# Substitutions in a minibinder against a MafI family immunity protein

The target was a MafI family immunity protein from Cupriavidus, possibly a single domain of it, and the binder was a 66-residue minibinder.

Target sequence: MSELSTVEAILAAVLDEVVSAFPDDTVKNVQNLLDHGEPGIALETLCTQLVEYRLEVSPEIKSRLRAAADLMGMSITDLDGPSCQL

Starting binder: EPRPVSEDAVEILLGAFEAAVDRVIRTQAMKDRIIRIAKYILAANPDLPEHLRRQAERILARAEAR

The site was mostly helical. The binder's first helix lay against target N29, N32, L33, H36 and I41, with its N-terminal loop reaching target E38. The connecting loop met target E52 and Y53, and the second helix covered target E44, T45 and T48. All structures and binding changes were predicted by computer, not measured in the lab.

Each mutant was compared with the working design, meaning the best design up to that point.

## L13Y

L13Y was predicted to render the binder less potent at binding than the starting design. Binder L13, in the first helix, had packed against target L33 and I41, whereas the mutant could not be placed reliably. A larger ring with a polar hydroxyl probably fitted this aliphatic patch poorly.

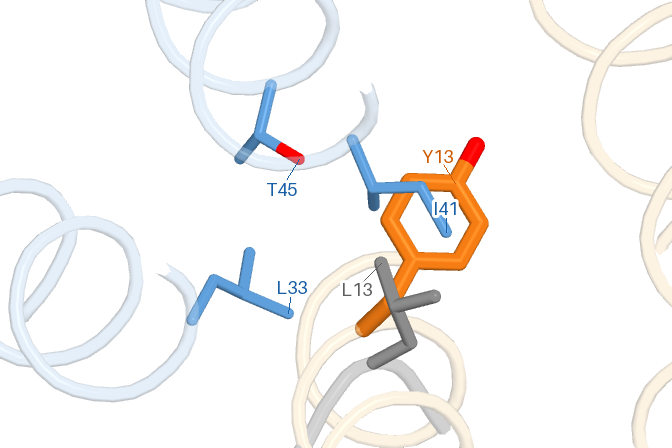
L13Y beside target L33, I41 and T45, with the old side chain gray, the new one orange and target residues blue. Each close-up shows one of several predicted models, with close polar atoms joined by dashes; the text counts only contacts that most of the models share.

## D8E and I25Y

D8E with I25Y was flagged as having no expected effect on affinity, and was not kept. Either acid at binder position 8 rested on target H36, and either residue at loop position 25 only grazed target E52. Binder V5 lost its packing on target E38, and binder R26 on target E52, at no apparent net cost.

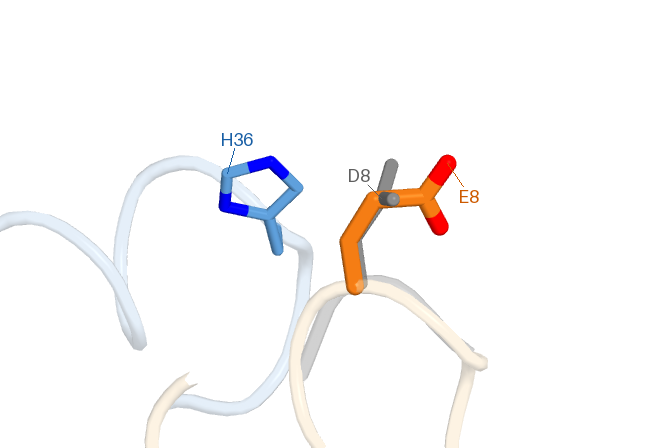
D8E beside target H36.

## R3G and D8S

The R3G and D8S mutant was annotated as lowering predicted affinity. Binder R3 had formed a salt bridge with target E38, and binder D8 had leaned on target H36. No dependable complex emerged afterwards. Losing the charge pair was a plausible cause, though neither substitution was tested alone.

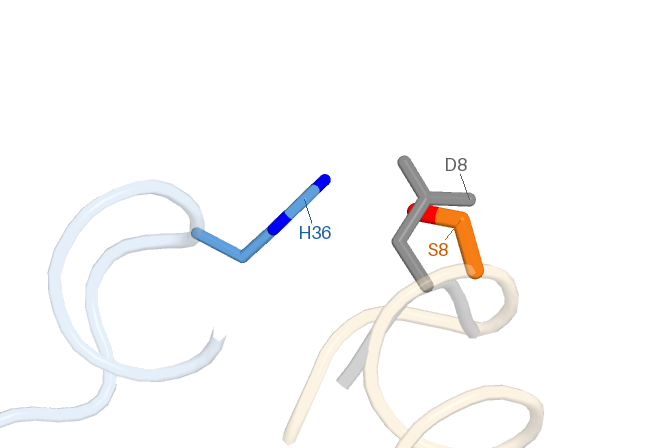
D8S beside target H36, with the mutant laid onto the earlier design's pose.

## R33F

In the R33F mutant, modelled recognition of the target was far better, and it became the working design. Binder R33, in the second helix, had packed on target E44, T45 and T48, forming a salt bridge to the glutamate and hydrogen bonds to the threonines. Phenylalanine kept the packing without those polar bonds.

The ring may have covered the threonine methyl groups and the glutamate's carbon chain without the cost of burying a charge. Elsewhere, binder R23 gained a salt bridge to target D24 and a hydrogen bond to target Y53, while binder V5 stopped packing on target I41.

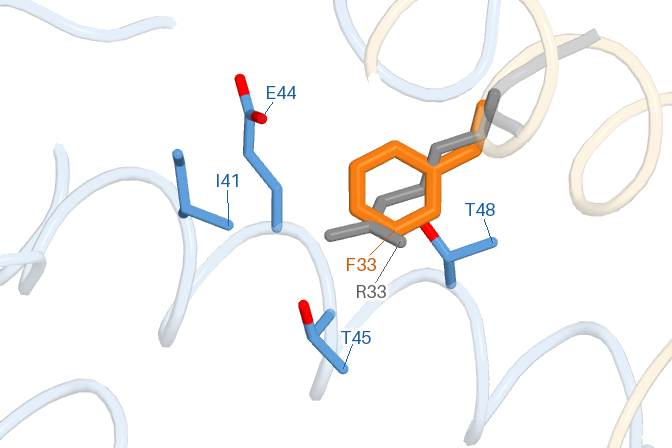
R33F among target I41, E44, T45 and T48.

## A9I and R23V

Grafting A9I and R23V onto the working design greatly loosened its predicted grip, leaving no trustworthy placement. Binder A9 had sat just within reach of target L33, H36 and E38, where isoleucine may have been too bulky. Valine could not reproduce the bonds from binder R23 to target D24 and Y53. Either change could have been responsible.

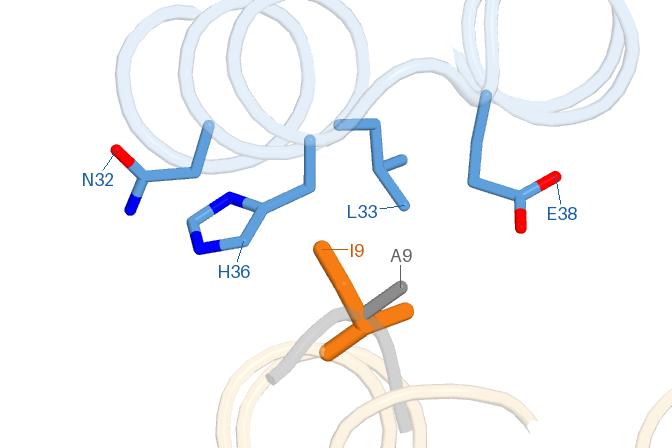
A9I near target N32, L33, H36 and E38.

## I12T

On this prediction, I12T made binding about the same, so isoleucine stayed. Binder I12, in the first helix, had packed against target N29, N32, L33 and H36. Threonine retained target N29 and L33, and binder D8 gained a hydrogen bond to target H36. Being β-branched like isoleucine, threonine perhaps preserved the packing that mattered most.

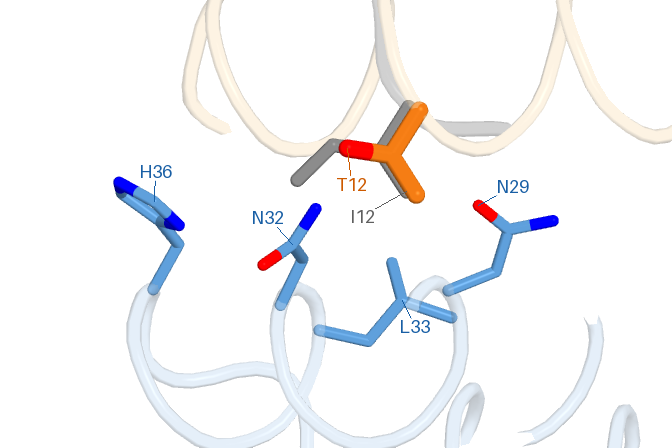
I12T facing target N29, N32, L33 and H36.

## R23I and A29G

R23I with A29G was expected to render the binder less potent at binding. Isoleucine made no lasting contact where arginine had bonded to target D24 and Y53. Binder A29 had brushed target T48 and V51, and glycine brushed only the threonine. Both the lost polar bonds and glycine's tendency to destabilize helices could have contributed.

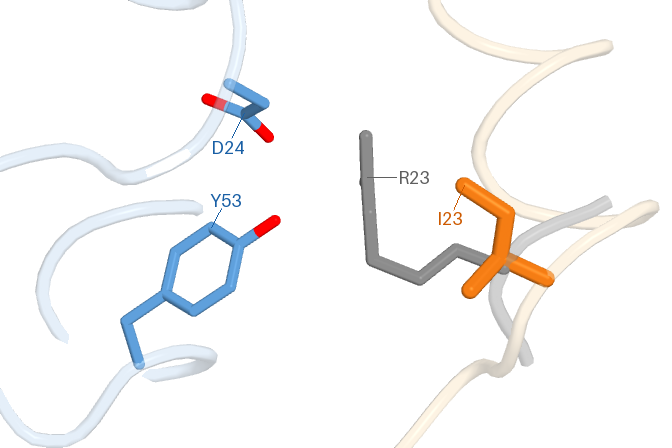
R23I near target D24 and Y53.

## A16N and A29N

A16N with A29N drew a flag for a predicted affinity loss. Both binder alanines had made only glancing contact. Binder N16 now packed on and hydrogen-bonded to target N29, while binder N29 packed on target V51. These added contacts did not explain the loss, though asparagine's low helix propensity might have.

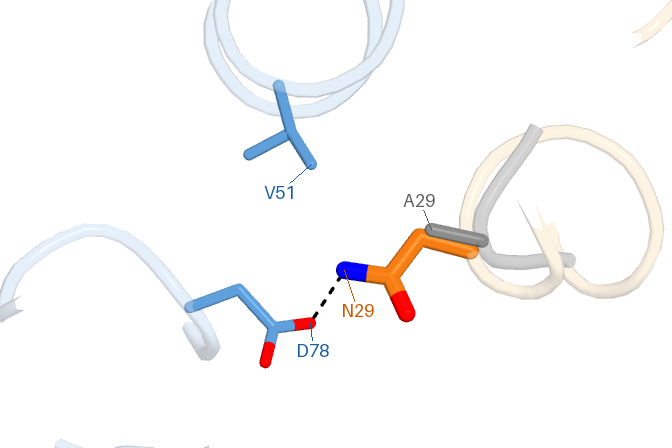
A29N near target V51 and D78.

## R26K

R26K was annotated as roughly preserving computed affinity, and was not carried forward. This binder loop position kept its backbone hydrogen bond to target E52, a bond that needs no particular side chain. Lysine added packing on that glutamate, and binder T27 on target V51, without evident benefit.

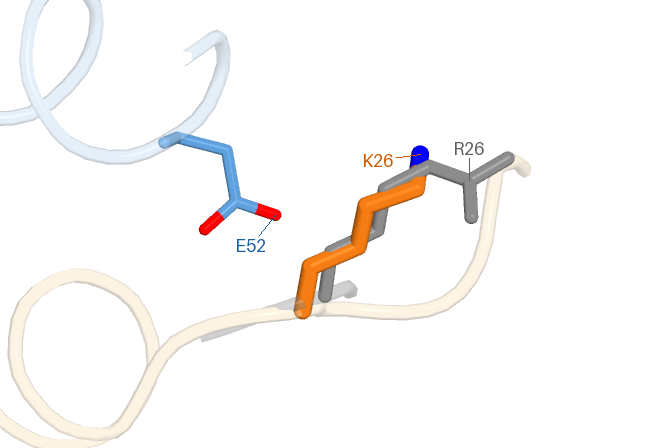
R26K beside target E52.

## I12N and R23F

In the I12N and R23F mutant, predicted recognition was far poorer, and the binder's position became uncertain. Asparagine put a polar amide where isoleucine had covered target L33 and its neighbours. Phenylalanine could supply neither the salt bridge to target D24 nor the hydrogen bond to target Y53. The two effects could not be separated.

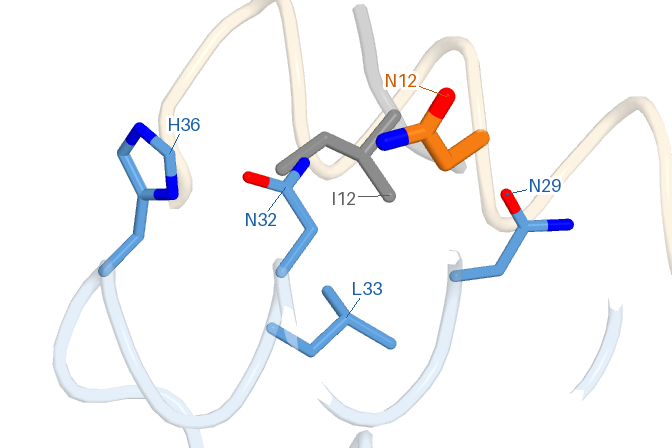
I12N facing target N29, N32, L33 and H36.

## A9H and R36K

Adding A9H and R36K sharply loosened the working design's modelled grip, and no reliable pose remained. Histidine may have crowded the space between binder A9 and target L33, H36 and E38. Binder R36, in the second helix, had formed a salt bridge with target E44, and lysine offered the same charge with less reach. Neither substitution could be blamed alone.

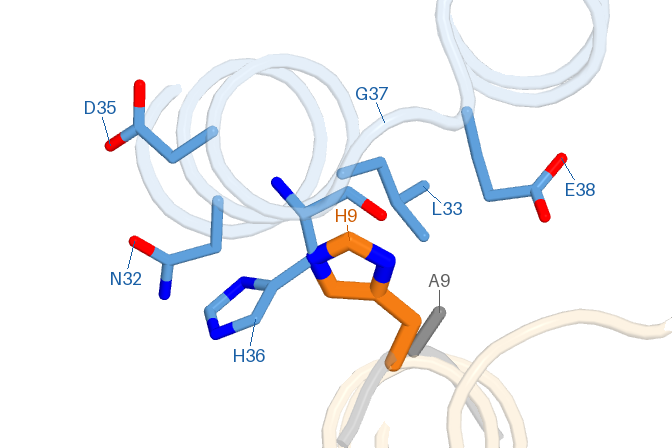
A9H laid onto the earlier design's pose, near target N32, L33, H36 and E38.

## I12H

By prediction, I12H made binding much weaker. Histidine packed only on target N32, giving up target N29, L33 and H36, and binder L13 came away from target I41. New hydrogen bonds from binder D8 to target N32 and H36 did not compensate, nor did packing of binder S6 on target H36. The ring probably unseated the first helix from its hydrophobic patch.

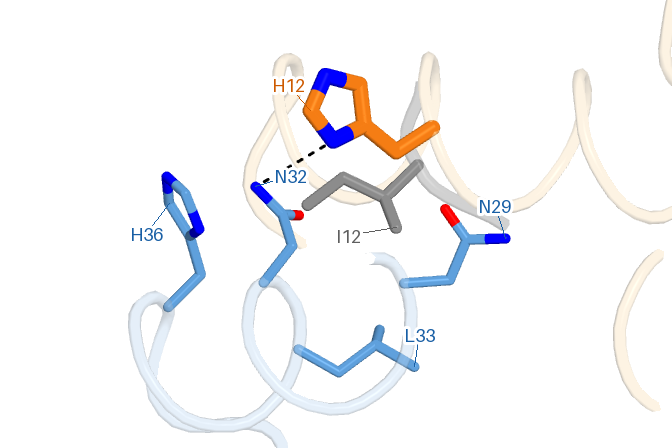
I12H facing target N29, N32, L33 and H36.

## D8L

D8L was computed to leave the binder less potent at binding. Leucine rested on target H36 as aspartate had, but binder I12 lost its packing on that histidine. Extra hydrophobic bulk seemed to bring no advantage near the start of the first helix.

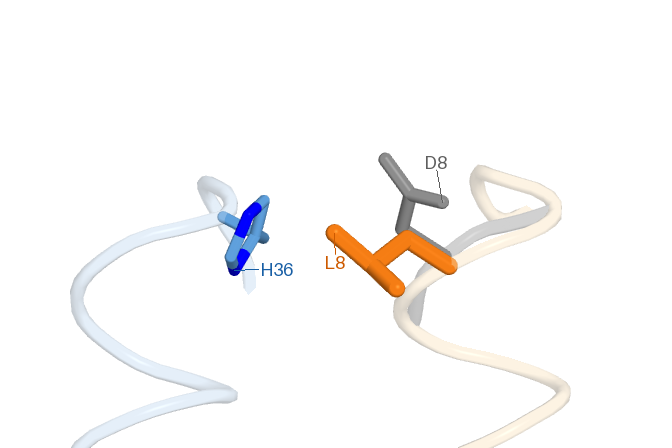
D8L beside target H36.

## D8P and R66Q

D8P with R66Q was flagged for a predicted affinity gain, and both entered the working design. Proline still packed on target H36, and binder position 66 had no stable target contact before or after. Binder T27 gained packing on target V51. Binder I12 lost target H36, as it had with D8L, so that loss alone did not decide either outcome.

Proline may have steadied the beginning of the helix, but the contacts did not explain the gain, and neither substitution could take sole credit.

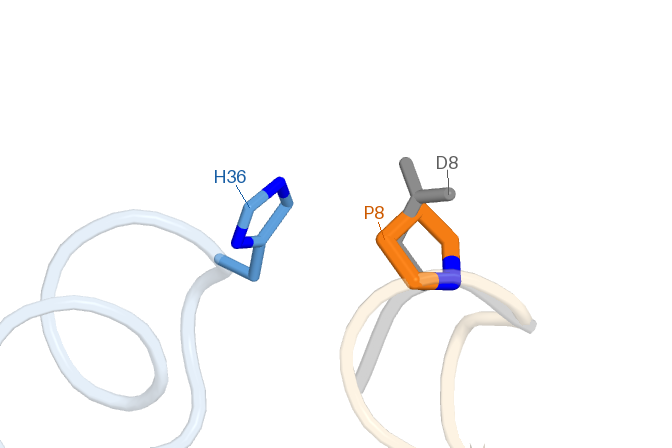
D8P beside target H36.

## P8H and T27F

In the P8H and T27F mutant, computed recognition was poorer. Histidine maintained the packing on target H36. In the binder's loop, phenylalanine kept the backbone bond to target E52 and the packing on target V51 and E52, and also reached target R54. It lacked threonine's side-chain hydrogen bond to the glutamate, a possible cause that was not isolated.

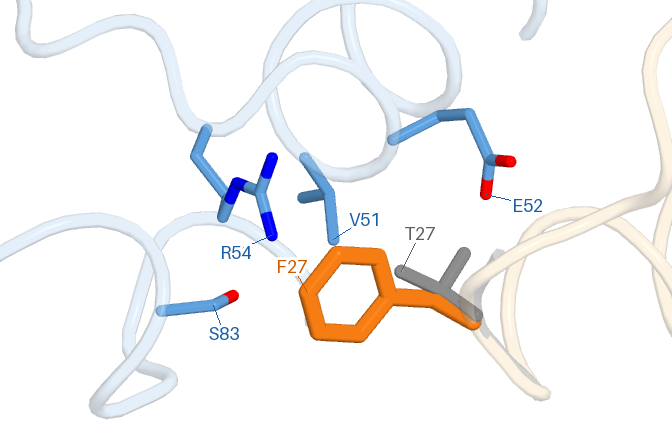
T27F near target V51, E52, R54 and S83.

## A16Y and R23T

Grafting on A16Y and R23T loosened the working design's expected grip. Where alanine had skimmed target N29, tyrosine packed on target T45 and Q49 and hydrogen-bonded to the latter. Threonine, however, lost the links to target D24 and Y53. Packing also lapsed between binder T27 and target V51, and between binder M30 and target Q49. These losses may have outweighed anything tyrosine added.

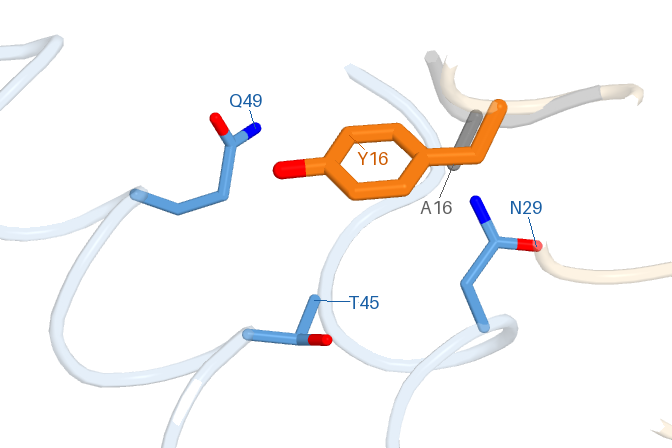
A16Y near target N29, T45 and Q49.

## P8Q

On this prediction, P8Q made binding little different, and proline was retained. Glutamine lay against target H36 just as proline had, which suggested that the earlier gain did not depend on proline's rigid ring.

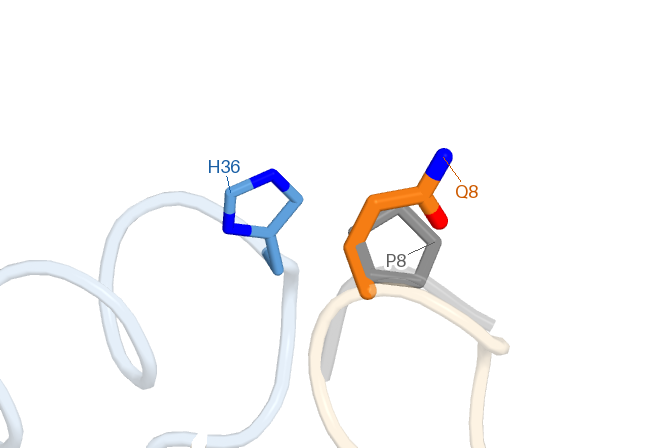
P8Q beside target H36.

## I12N and R26H

I12N with R26H was predicted to render the binder less potent at binding. Asparagine hydrogen-bonded to target N32 and the backbone of target N29 and packed on both, but lost target L33. Histidine preserved arginine's backbone bond and packing at target E52. Binder A16 gained packing on target N29, and binder R23 on target D24. The missing leucine contact was a likely cause, although the substitutions were not separated.

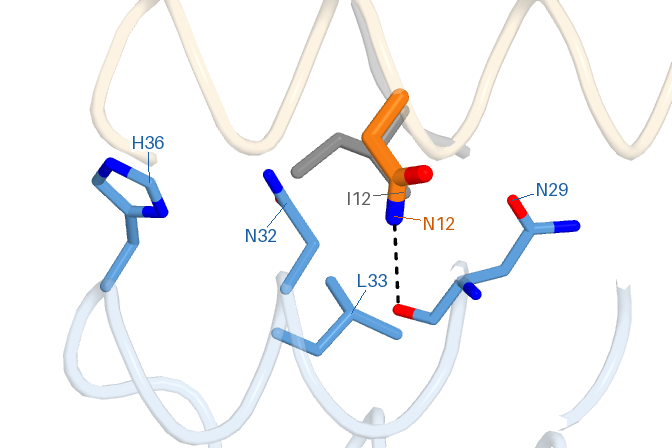
I12N among target N29, N32, L33 and H36.

## The resulting design

The best design overall carried D8P, R33F and R66Q. Its predicted binding was far better than that of the start, and its interface was modelled with confidence.

Final binder: EPRPVSEPAVEILLGAFEAAVDRVIRTQAMKDFIIRIAKYILAANPDLPEHLRRQAERILARAEAQ

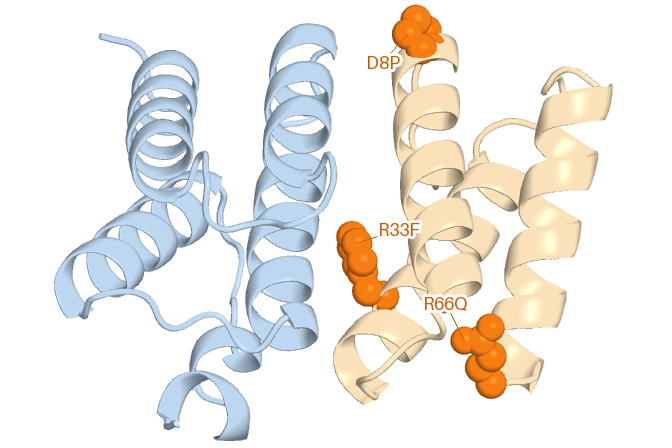
The final complex, with the target pale blue, the binder pale orange and side chains differing from the start as orange spheres.

## What the target wanted from a binder

The predictions most clearly favored phenylalanine over arginine at binder position 33, against target E44, T45 and T48. They also favored keeping target L33 and I41 covered, with leucine at binder position 13 and isoleucine or threonine at 12.

Around this packing, the favored design paired binder R23 with target D24 and Y53, binder R3 with target E38, binder R36 with target E44, and binder T27 with target E52. Every mutant replacing one of these fared worse, though always alongside a second substitution. Binder position 26 bonded through the backbone and accepted lysine, while proline and glutamine served about equally at position 8.

In the binder, the predictions disfavored histidine at 12, tyrosine at 13 and leucine at 8. Paired substitutions also cautioned against bulk at 9 and asparagine at 12, 16 or 29. New hydrogen bonds did not rescue mutants in which binder position 12 had lost target L33.